# Designing a minibinder against glyoxylate/hydroxypyruvate reductase B

A tryptophan sits at one end of this site on glyoxylate/hydroxypyruvate reductase B, an enzyme from Pseudomonadota, with an arginine and a proline close by. Our 65-residue minibinder meets this patch and the neighbouring target loops with two helices and the loop that joins them.

Target sequence: MKPEILVLAASPSAAVMEQLDRHFHCHHAWRQPQAERAAFIASVAPGVRAVLTTAAIGVDQALLDQLPVLEMIAINGIGLDAIPLDLTRARRLAVSNTPGVLTDDVADHALTLLLAAARRLPALDRYVRAGCWEDGKPLQPTRALRGKTCGIFGFGRIGQAVAARAAAFGMRTQYFQPRAIEDVATPRAASLLDLAQASDYLVVCAPGTPATRHAINAEVMAALGADGTLVNISRGALVDEAALVAALRDGALGMAALDVFADEPRVPAALRERDNAILTPHVGSLTVETRHAMGQLVVDNLLAHFAGNPLLTPVN

Starting binder: GLTPAEQAFFEKMEAVYKREFAAFQKDFAARSAKSKGGSISYSEALVQFQEWAQSYFERQWKAFR

The two are predicted to dock like this:
């Protein structure tokens, strides 16, 4: 008998879906309209041995209480805030997530934003499309990346991948985080303020925590300066968004390029109206390749568990 | 052109989509308010919702035909 799996989210690809259906008896709750999902789940709950969910959907206590034979939770995503880890440990549940899969795509997107800001790509695209070029409207030179400093706030996997990419463009790199990282060639600034002061581009890669909330404040933005660019691909809460709007308006900060916002999906009109703000809708990891790789890792963890093997990417 | 039956079908599907999207937004806001550190992506959730909607529409259309 195939293990019964409760599936709370759509498969990211047909290939992943086919593997799931081949190896498991899948109860696809995600196919139900939201109002009907609770009843559907209740109808299949007694036999469910694993739950496939996402970081956004998670698993709550009410669901866990319905699943008497549950052995495993497979999470498509990294974040664990929606998973009650104390309860999963008490029940000795296997829990997997998908770390490391998205590093390159997020670092690529950070460079996409950095390059778009450096060369004013969105504004120049609009300039041509509006007929401004043939009308002879003013055109200003942009600045080259070579020799500029890319400051990186947070120097984990993504921060280091950003540094490597920036170096390939001939930029100098520095980082800051509270704990120095041993055995890296990249210099560490003494503080976030010192990092900003020494940088032309400040790329935010630090995690969003209460300790990092609003770390990018008016003082940091002013230190980065009128010729500086802030790039944020991590979390909106790291930036004081009201201070950012003021800094861009008043010229204290030259440019911002943002994939994340304080109150997604809401973005202030004051930001949306700025020519010196480049905005993407939290898509740093939203590629076909990353979605497939995350889905494949979920399948691989489920297969490992039901074969009696260790999880490839256990949480606990 | 659409027949009157087909137009009614598509109007029903649009109404379902609007209702389910409102429920999706409410559910996302509730989960996001509980999340420490803002770890959930609206865009990933939106793509998941759109995949549901496409799948639902395709199933309903097959049954309608």
């Amino acid at each position: 008998m195939k293990p019964e799996i409760l599936v709370l989210a759509a498969s990211p690809s047909a290939a992943v879906m086919e593997q799931l259906d081949r190896h498991f008896h899948c109860h696809h709750a995600w196919r139900q309209p939201q109002a009907e999902r609770a009843a559907f789940i209740a109808s299949v709950a007694p036999g469910v041995r694993a739950v496939l969910t996402t970081a956004a959907i998670g698993v709550d206590q009410a669901l866990l209480d319905q699943l008497p034979v549950l052995e495993m939770i497979a999470i498509n995503g990294i974040g664990l805030d929606a998973i009650p880890l104390d309860l999963t440990r008490a029940r000795r549940l296997a829990v997997s997530n998908t770390p490391g899969v998205l590093t390159d795509d997020v670092a690529d997107h950070a460079l996409t934003l950095l390059l778009a800001a450096a060369r004013r790509l969105p504004a120049l695209d609009r300039y041509v499309r509006a007929g401004c070029w043939e009308d002879g409207k003013p055109l200003q030179p942009t600045r080259a990346l070579r020799g500029k400093t890319c400051g990186i706030f947070g120097f984990g996997r993504i921060g280091q991948a950003v540094a490597a990419r920036a170096a390939a463009f001939g930029m100098r790199t520095q980082y800051f985080q509270p704990r120095a990282i041993e055995d890296v060639a990249t210099p560490r600034a003494a503080s976030l303020l010192d990092l900003a002061q020494a940088s032309d581009y400040l790329v935010v890669c630090a995690p969003g925590t209460p300790a990092t909330r609003h770390a990018i404040n008016a003082e940091v933005m002013a230190a980065l300066g009128a010729d500086g660019t802030l790039v944020n691909i991590s979390r909106g809460a790291l930036v004081d968004e009201a201070a950012l709007v003021a800094a861009l308006r008043d010229g204290a900060l030259g440019m911002a390029a943002l994939d994340v916002f304080a109150d997604e999906p809401r973005v202030p009109a004051a930001l949306r109206e700025r020519d010196n703000a480049i905005l993407t809708p939290h898509v740093g990891s939203l590629t076909v390749e990353t979605r497939h790789a995350m889905g494949q890792l979920v399948v691989d963890n489920l297969l490992a568990h039901f074969a009696g093997n260790p999880l490839l990417t256990p949480v606990n | 052109g659409l027949t009157p039956a087909e137009q009614a079908f598509f109007e029903k599907m649009e109404a379902v989509y609007k209702r389910e999207f409102a429920a999706f937004q409410k559910d996302f806001a509730a989960r996001s308010a509980k999340s420490k550190g803002g770890s959930i992506s609206y865009s990933e959730a939106l793509v998941q919702f759109q995949e549901w909607a496409q799948s639902y529409f395709e199933r309903q259309w097959k049954a309608f035909r």

Every structure here is computed, and every effect reflects a model's assessment of the interface rather than a measurement. Each candidate is built on the best design so far, the parent sequence, and compared with it. Edits are always to the binder.

## The second helix

The first candidate, Y42->E/S43->K/E51->Q, is predicted to bind far worse. In the parent sequence, Y42 rests on target P265, S43 hydrogen bonds to the backbone of target P281, and E51 forms a salt bridge with target R291. The model cannot place the edited binder reliably, so no single edit can be blamed.

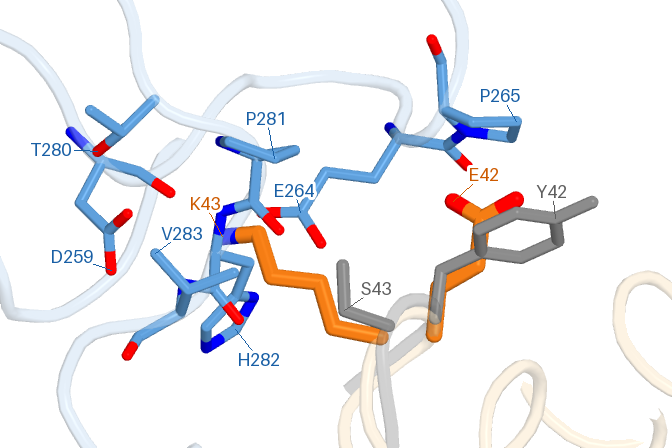
S43->K and Y42->E laid onto the parent pose near target E264, P265 and P281, with old side chains gray, new ones orange and target residues blue. These views use one predicted model apiece and draw its polar contacts as dashes; a bond that most other predictions lack is treated as absent in the text.

S43->V/E51->Q/R59->Q is predicted to be neutral. V43 lies against target H282, while Q51 trades the salt bridge for a hydrogen bond to the backbone of target S11 and contact with P12. Q59 lets go of target R31. The salt bridge seems dispensable, at least in this combination, and the parent sequence stays.

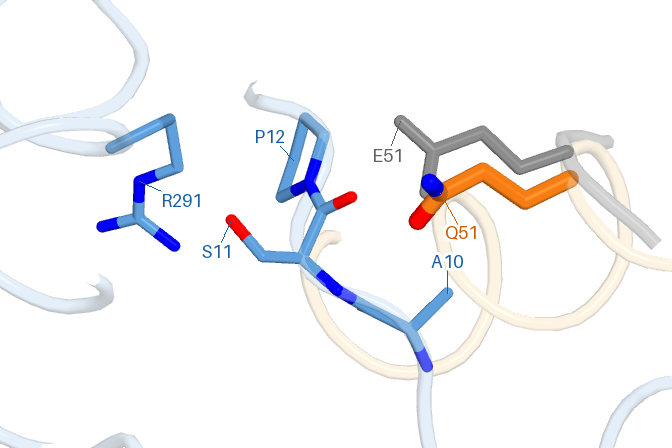
E51->Q beside target A10, S11, P12 and R291.

## The connecting loop

With S39->D, the modelled interaction is essentially unchanged. The serine only grazes the target. Aspartate settles against target G79 but brings its negative charge near target D81, so gain and cost may cancel. The edit is not kept.

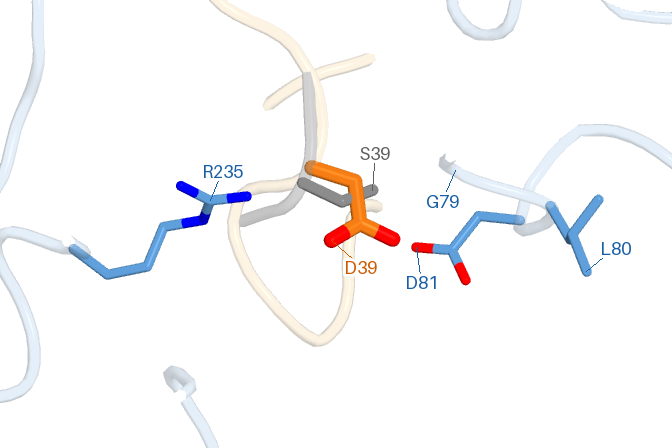
S39->D among target G79, D81 and R235.

G37->Y is predicted to bind better. Glycine has no side chain to offer, whereas tyrosine lies across target G208, T209 and P210. Backbone hydrogen bonds from binder K36 and G38 to target D81 and R235 disappear, but covering this patch with a ring apparently outweighs them. Y37 joins the parent sequence.

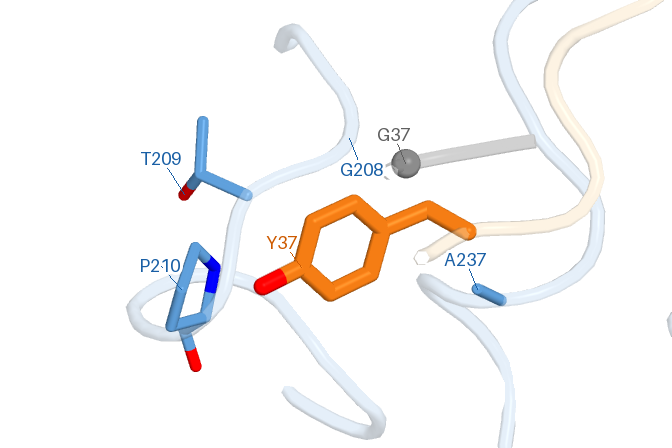
G37->Y with target G208, T209 and P210.

## Along both helices

E20->A/D27->G/R31->I, all in the first helix, is much less likely to bind, by the model. Binder E20 normally touches target P33 and hydrogen bonds to the Q34 backbone, while binder R31 reaches target I57. Glycine also tends to destabilize helices. With no dependable pose for the candidate, these possible causes cannot be separated.

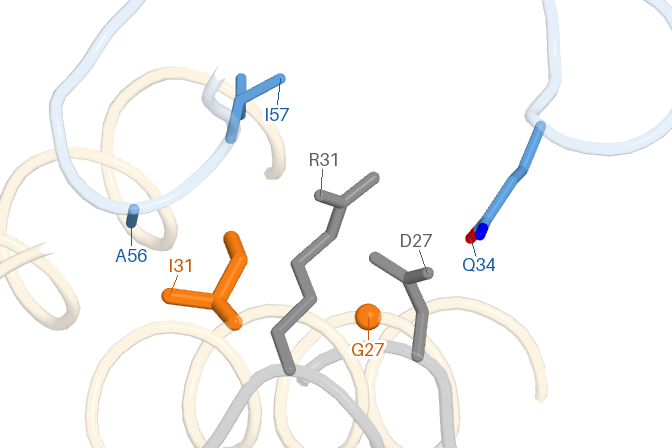
R31->I and D27->G laid onto the parent pose near target Q34, A56 and I57.

In the second helix, W52->F makes the modelled interaction stronger. Tryptophan spans target W30 through P33 and hydrogen bonds to the backbone there. Phenylalanine gives up those bonds and the W30 contact but stays against target R31, Q32 and P33. Farther off, binder Y42 gains contact with target E264. A smaller nonpolar ring may let the whole helix seat better. F52 is carried forward.

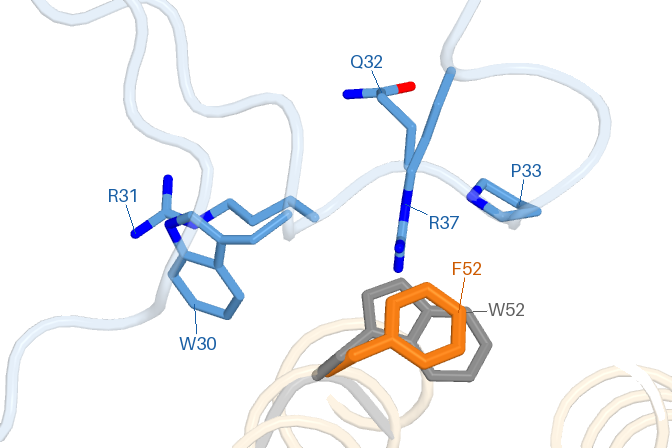
W52->F alongside target W30, R31, Q32 and P33.

Y42->R is predicted to be strongly deleterious. The tyrosine lies against target E264 and P265, with a backbone hydrogen bond to E264. Arginine retains only P265 and forms no salt bridge to the glutamate. A flexible, charged chain seems a poor substitute for a flat ring here.

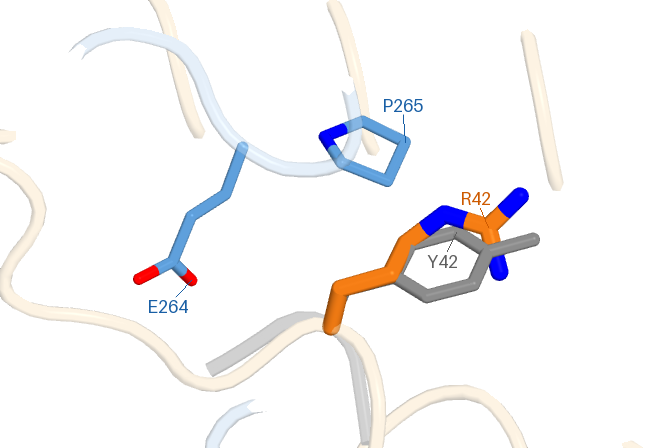
Y42->R next to target E264 and P265.

Back in the first helix, F28->H leaves predicted binding about where it was. Either ring merely brushes target E264, so there is little contact to gain or lose. F28 remains.

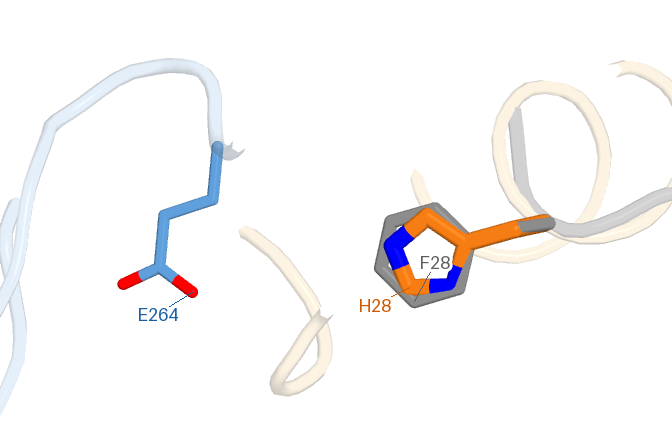
F28->H near target E264.

The E20->Q candidate is predicted to bind worse. Glutamine is nearly the same shape as glutamate, yet it holds neither target P33 nor the hydrogen bond to the Q34 backbone. Binder A23 slips off target Q34 too. A charged carboxylate accepts hydrogen bonds more strongly than an amide, which may be the difference.

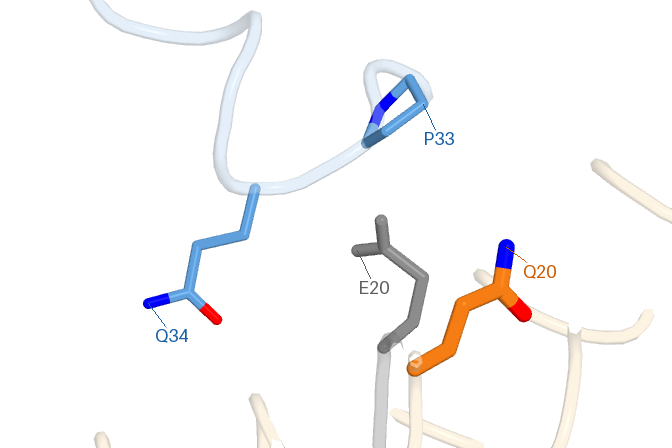
E20->Q with target P33 and Q34.

A23->F/S39->G/I40->S has a neutral predicted effect and is set aside. F23 touches target Q34 as alanine does, G39 stays marginal, and S40 takes over the isoleucine's contact with target A56. Large changes in size, made together, leave these residues with the same partners.

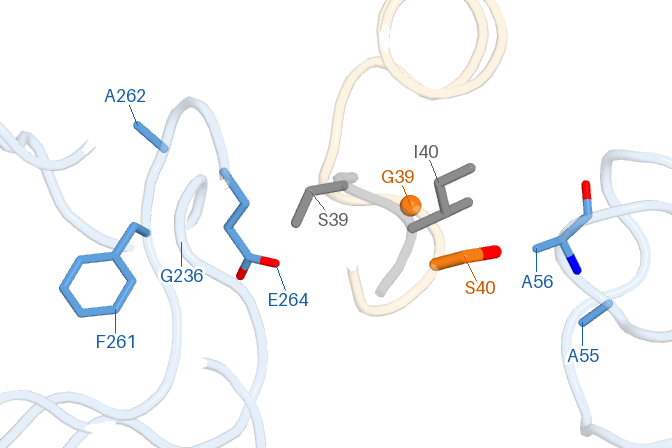
I40->S and S39->G with target residues including A55, A56 and G236.

## The tryptophan and proline patches

With F52->H, the modelled interaction gets much weaker. Histidine leaves target R31, Q32 and P33 for A9 and W30, and hydrogen bonds to the A10 backbone. Binder Y42 also loses target E264. Since tryptophan and phenylalanine both stay on the original patch, this smaller, more polar ring probably lacks the hydrophobic surface to do so.

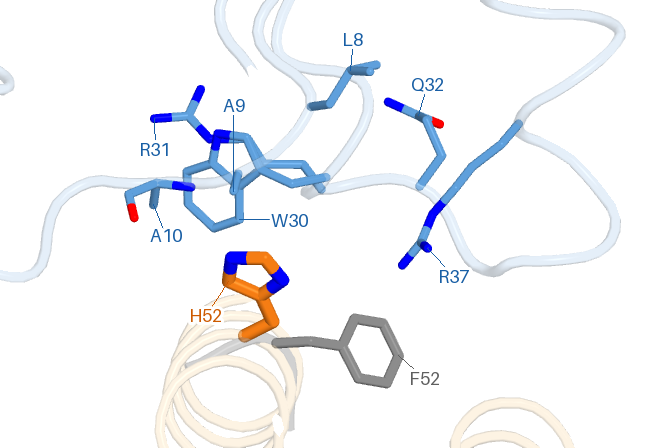
F52->H amid target A9, A10, W30, R31 and Q32.

E20->Y is less likely to bind, by the model. The ring still reaches target P33, but the hydrogen bond to the Q34 backbone goes. Both lone substitutions at this position lose that bond, suggesting that it matters and that touching the proline is not enough.

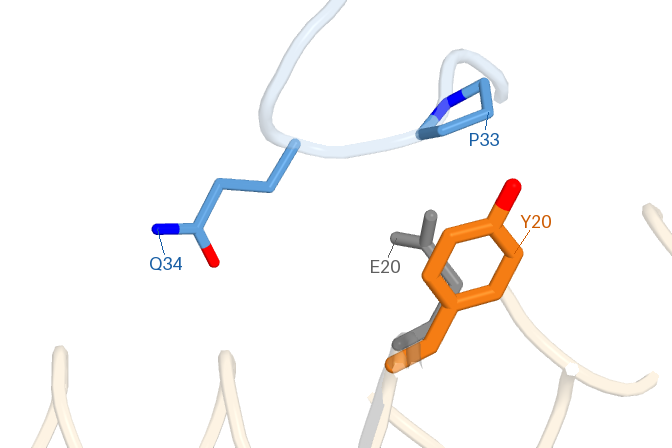
E20->Y beside target P33 and Q34.

Y42->Q is predicted to be deleterious, though less so than arginine. Glutamine likewise keeps target P265 and loses E264. Because an uncharged replacement also suffers, the missing ring is a likelier common cause than charge. Y42 stays.

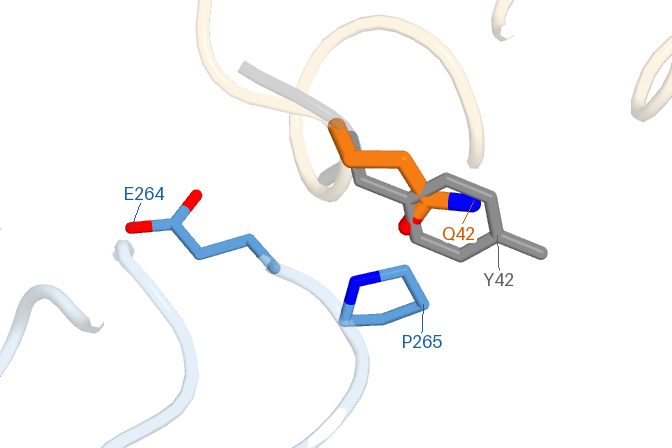
Y42->Q near target E264 and P265.

For S55->D, the prediction is better binding. Serine in this second-helix position touches only target W30. Aspartate keeps that contact and adds a salt bridge to the adjacent target R31, plausibly supplying a counter-charge to an arginine that also has binder R59 nearby. D55 enters the parent sequence.

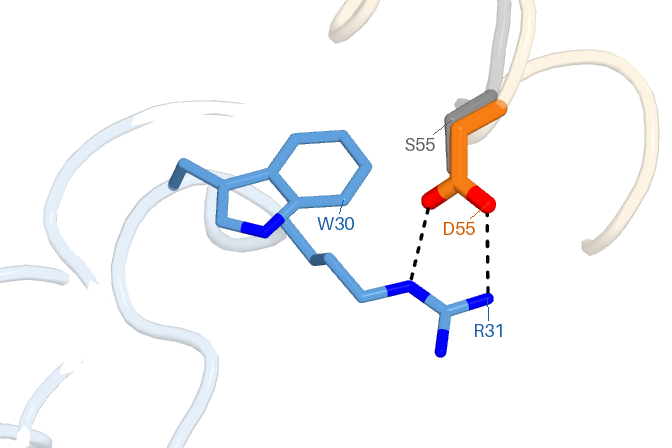
S55->D with target W30 and R31.

## Across the interface

R31->A/S39->D/E51->I is predicted to be beneficial. Shortening binder R31 removes its hydrogen bond to the target A56 backbone and its contact with I57. D39, still near target D81, now forms a salt bridge with target R235. Position 51 moves from target A10 to P12 and W30, nonpolar rings well suited to isoleucine.

All three edits are kept, and the credit is shared. S39->D alone is neutral in the earlier parent sequence, where that salt bridge is absent, so its value may depend on its surroundings.

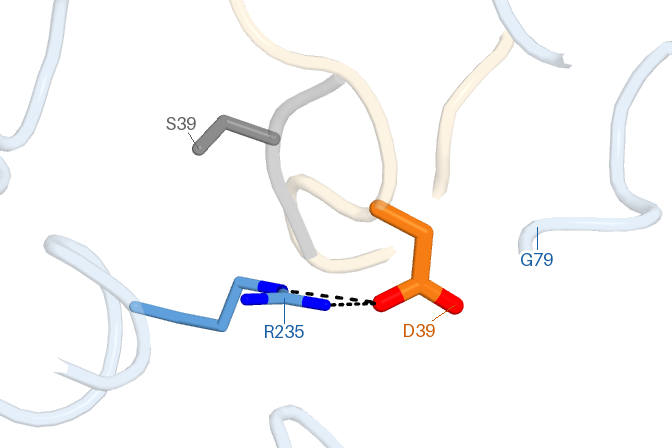
S39->D near target G79 and R235, with the old binder laid onto the new pose.

Q25->R makes no appreciable difference to the modelled interaction. The first-helix glutamine has no lasting contact with the target, and arginine only skims target P265. The parent sequence is unchanged.

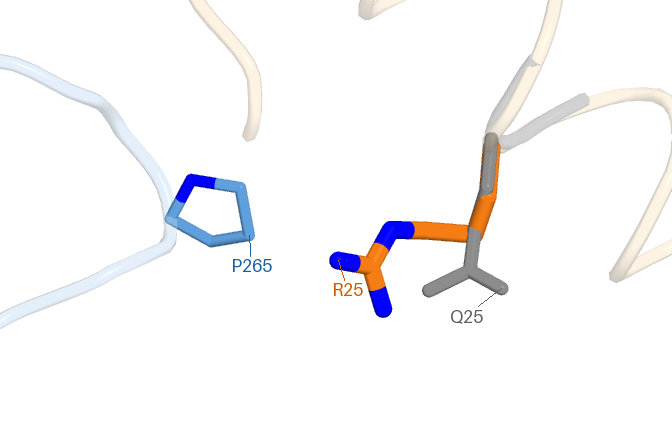
Q25->R near target P265.

## What this target wants

The best design carries R31->A/G37->Y/S39->D/E51->I/W52->F/S55->D. It is predicted to bind far better than the starting binder, and the model is confident of its interface.

Final binder: GLTPAEQAFFEKMEAVYKREFAAFQKDFAAASAKSKYGDISYSEALVQFQIFAQDYFERQWKAFR

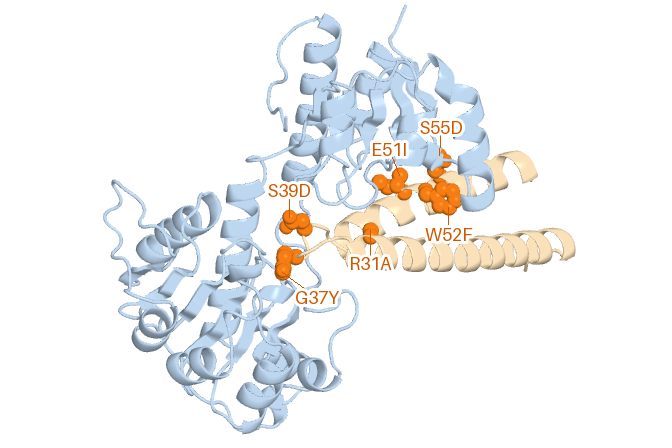
The whole final complex, with the target pale blue, the binder pale orange and side chains that differ from the start as orange spheres.

The predictions favor aromatic rings at three binder positions: tyrosine at 37 over target G208 to P210, tyrosine at 42 on target P265, and phenylalanine at 52 against target R31 to P33. They also favor acids with a specific partner: E20 for the target Q34 backbone and D55 for target R31. I51 against target P12 and W30, D39 facing target R235, and a small A31 are supported only as a set.

Positions 25 and 28 lie at the margin and accept the changes tried, as do 23 and 40 within a combined edit. The changes to avoid, by the model, are glutamine or tyrosine at 20, arginine or glutamine at 42, and histidine at 52.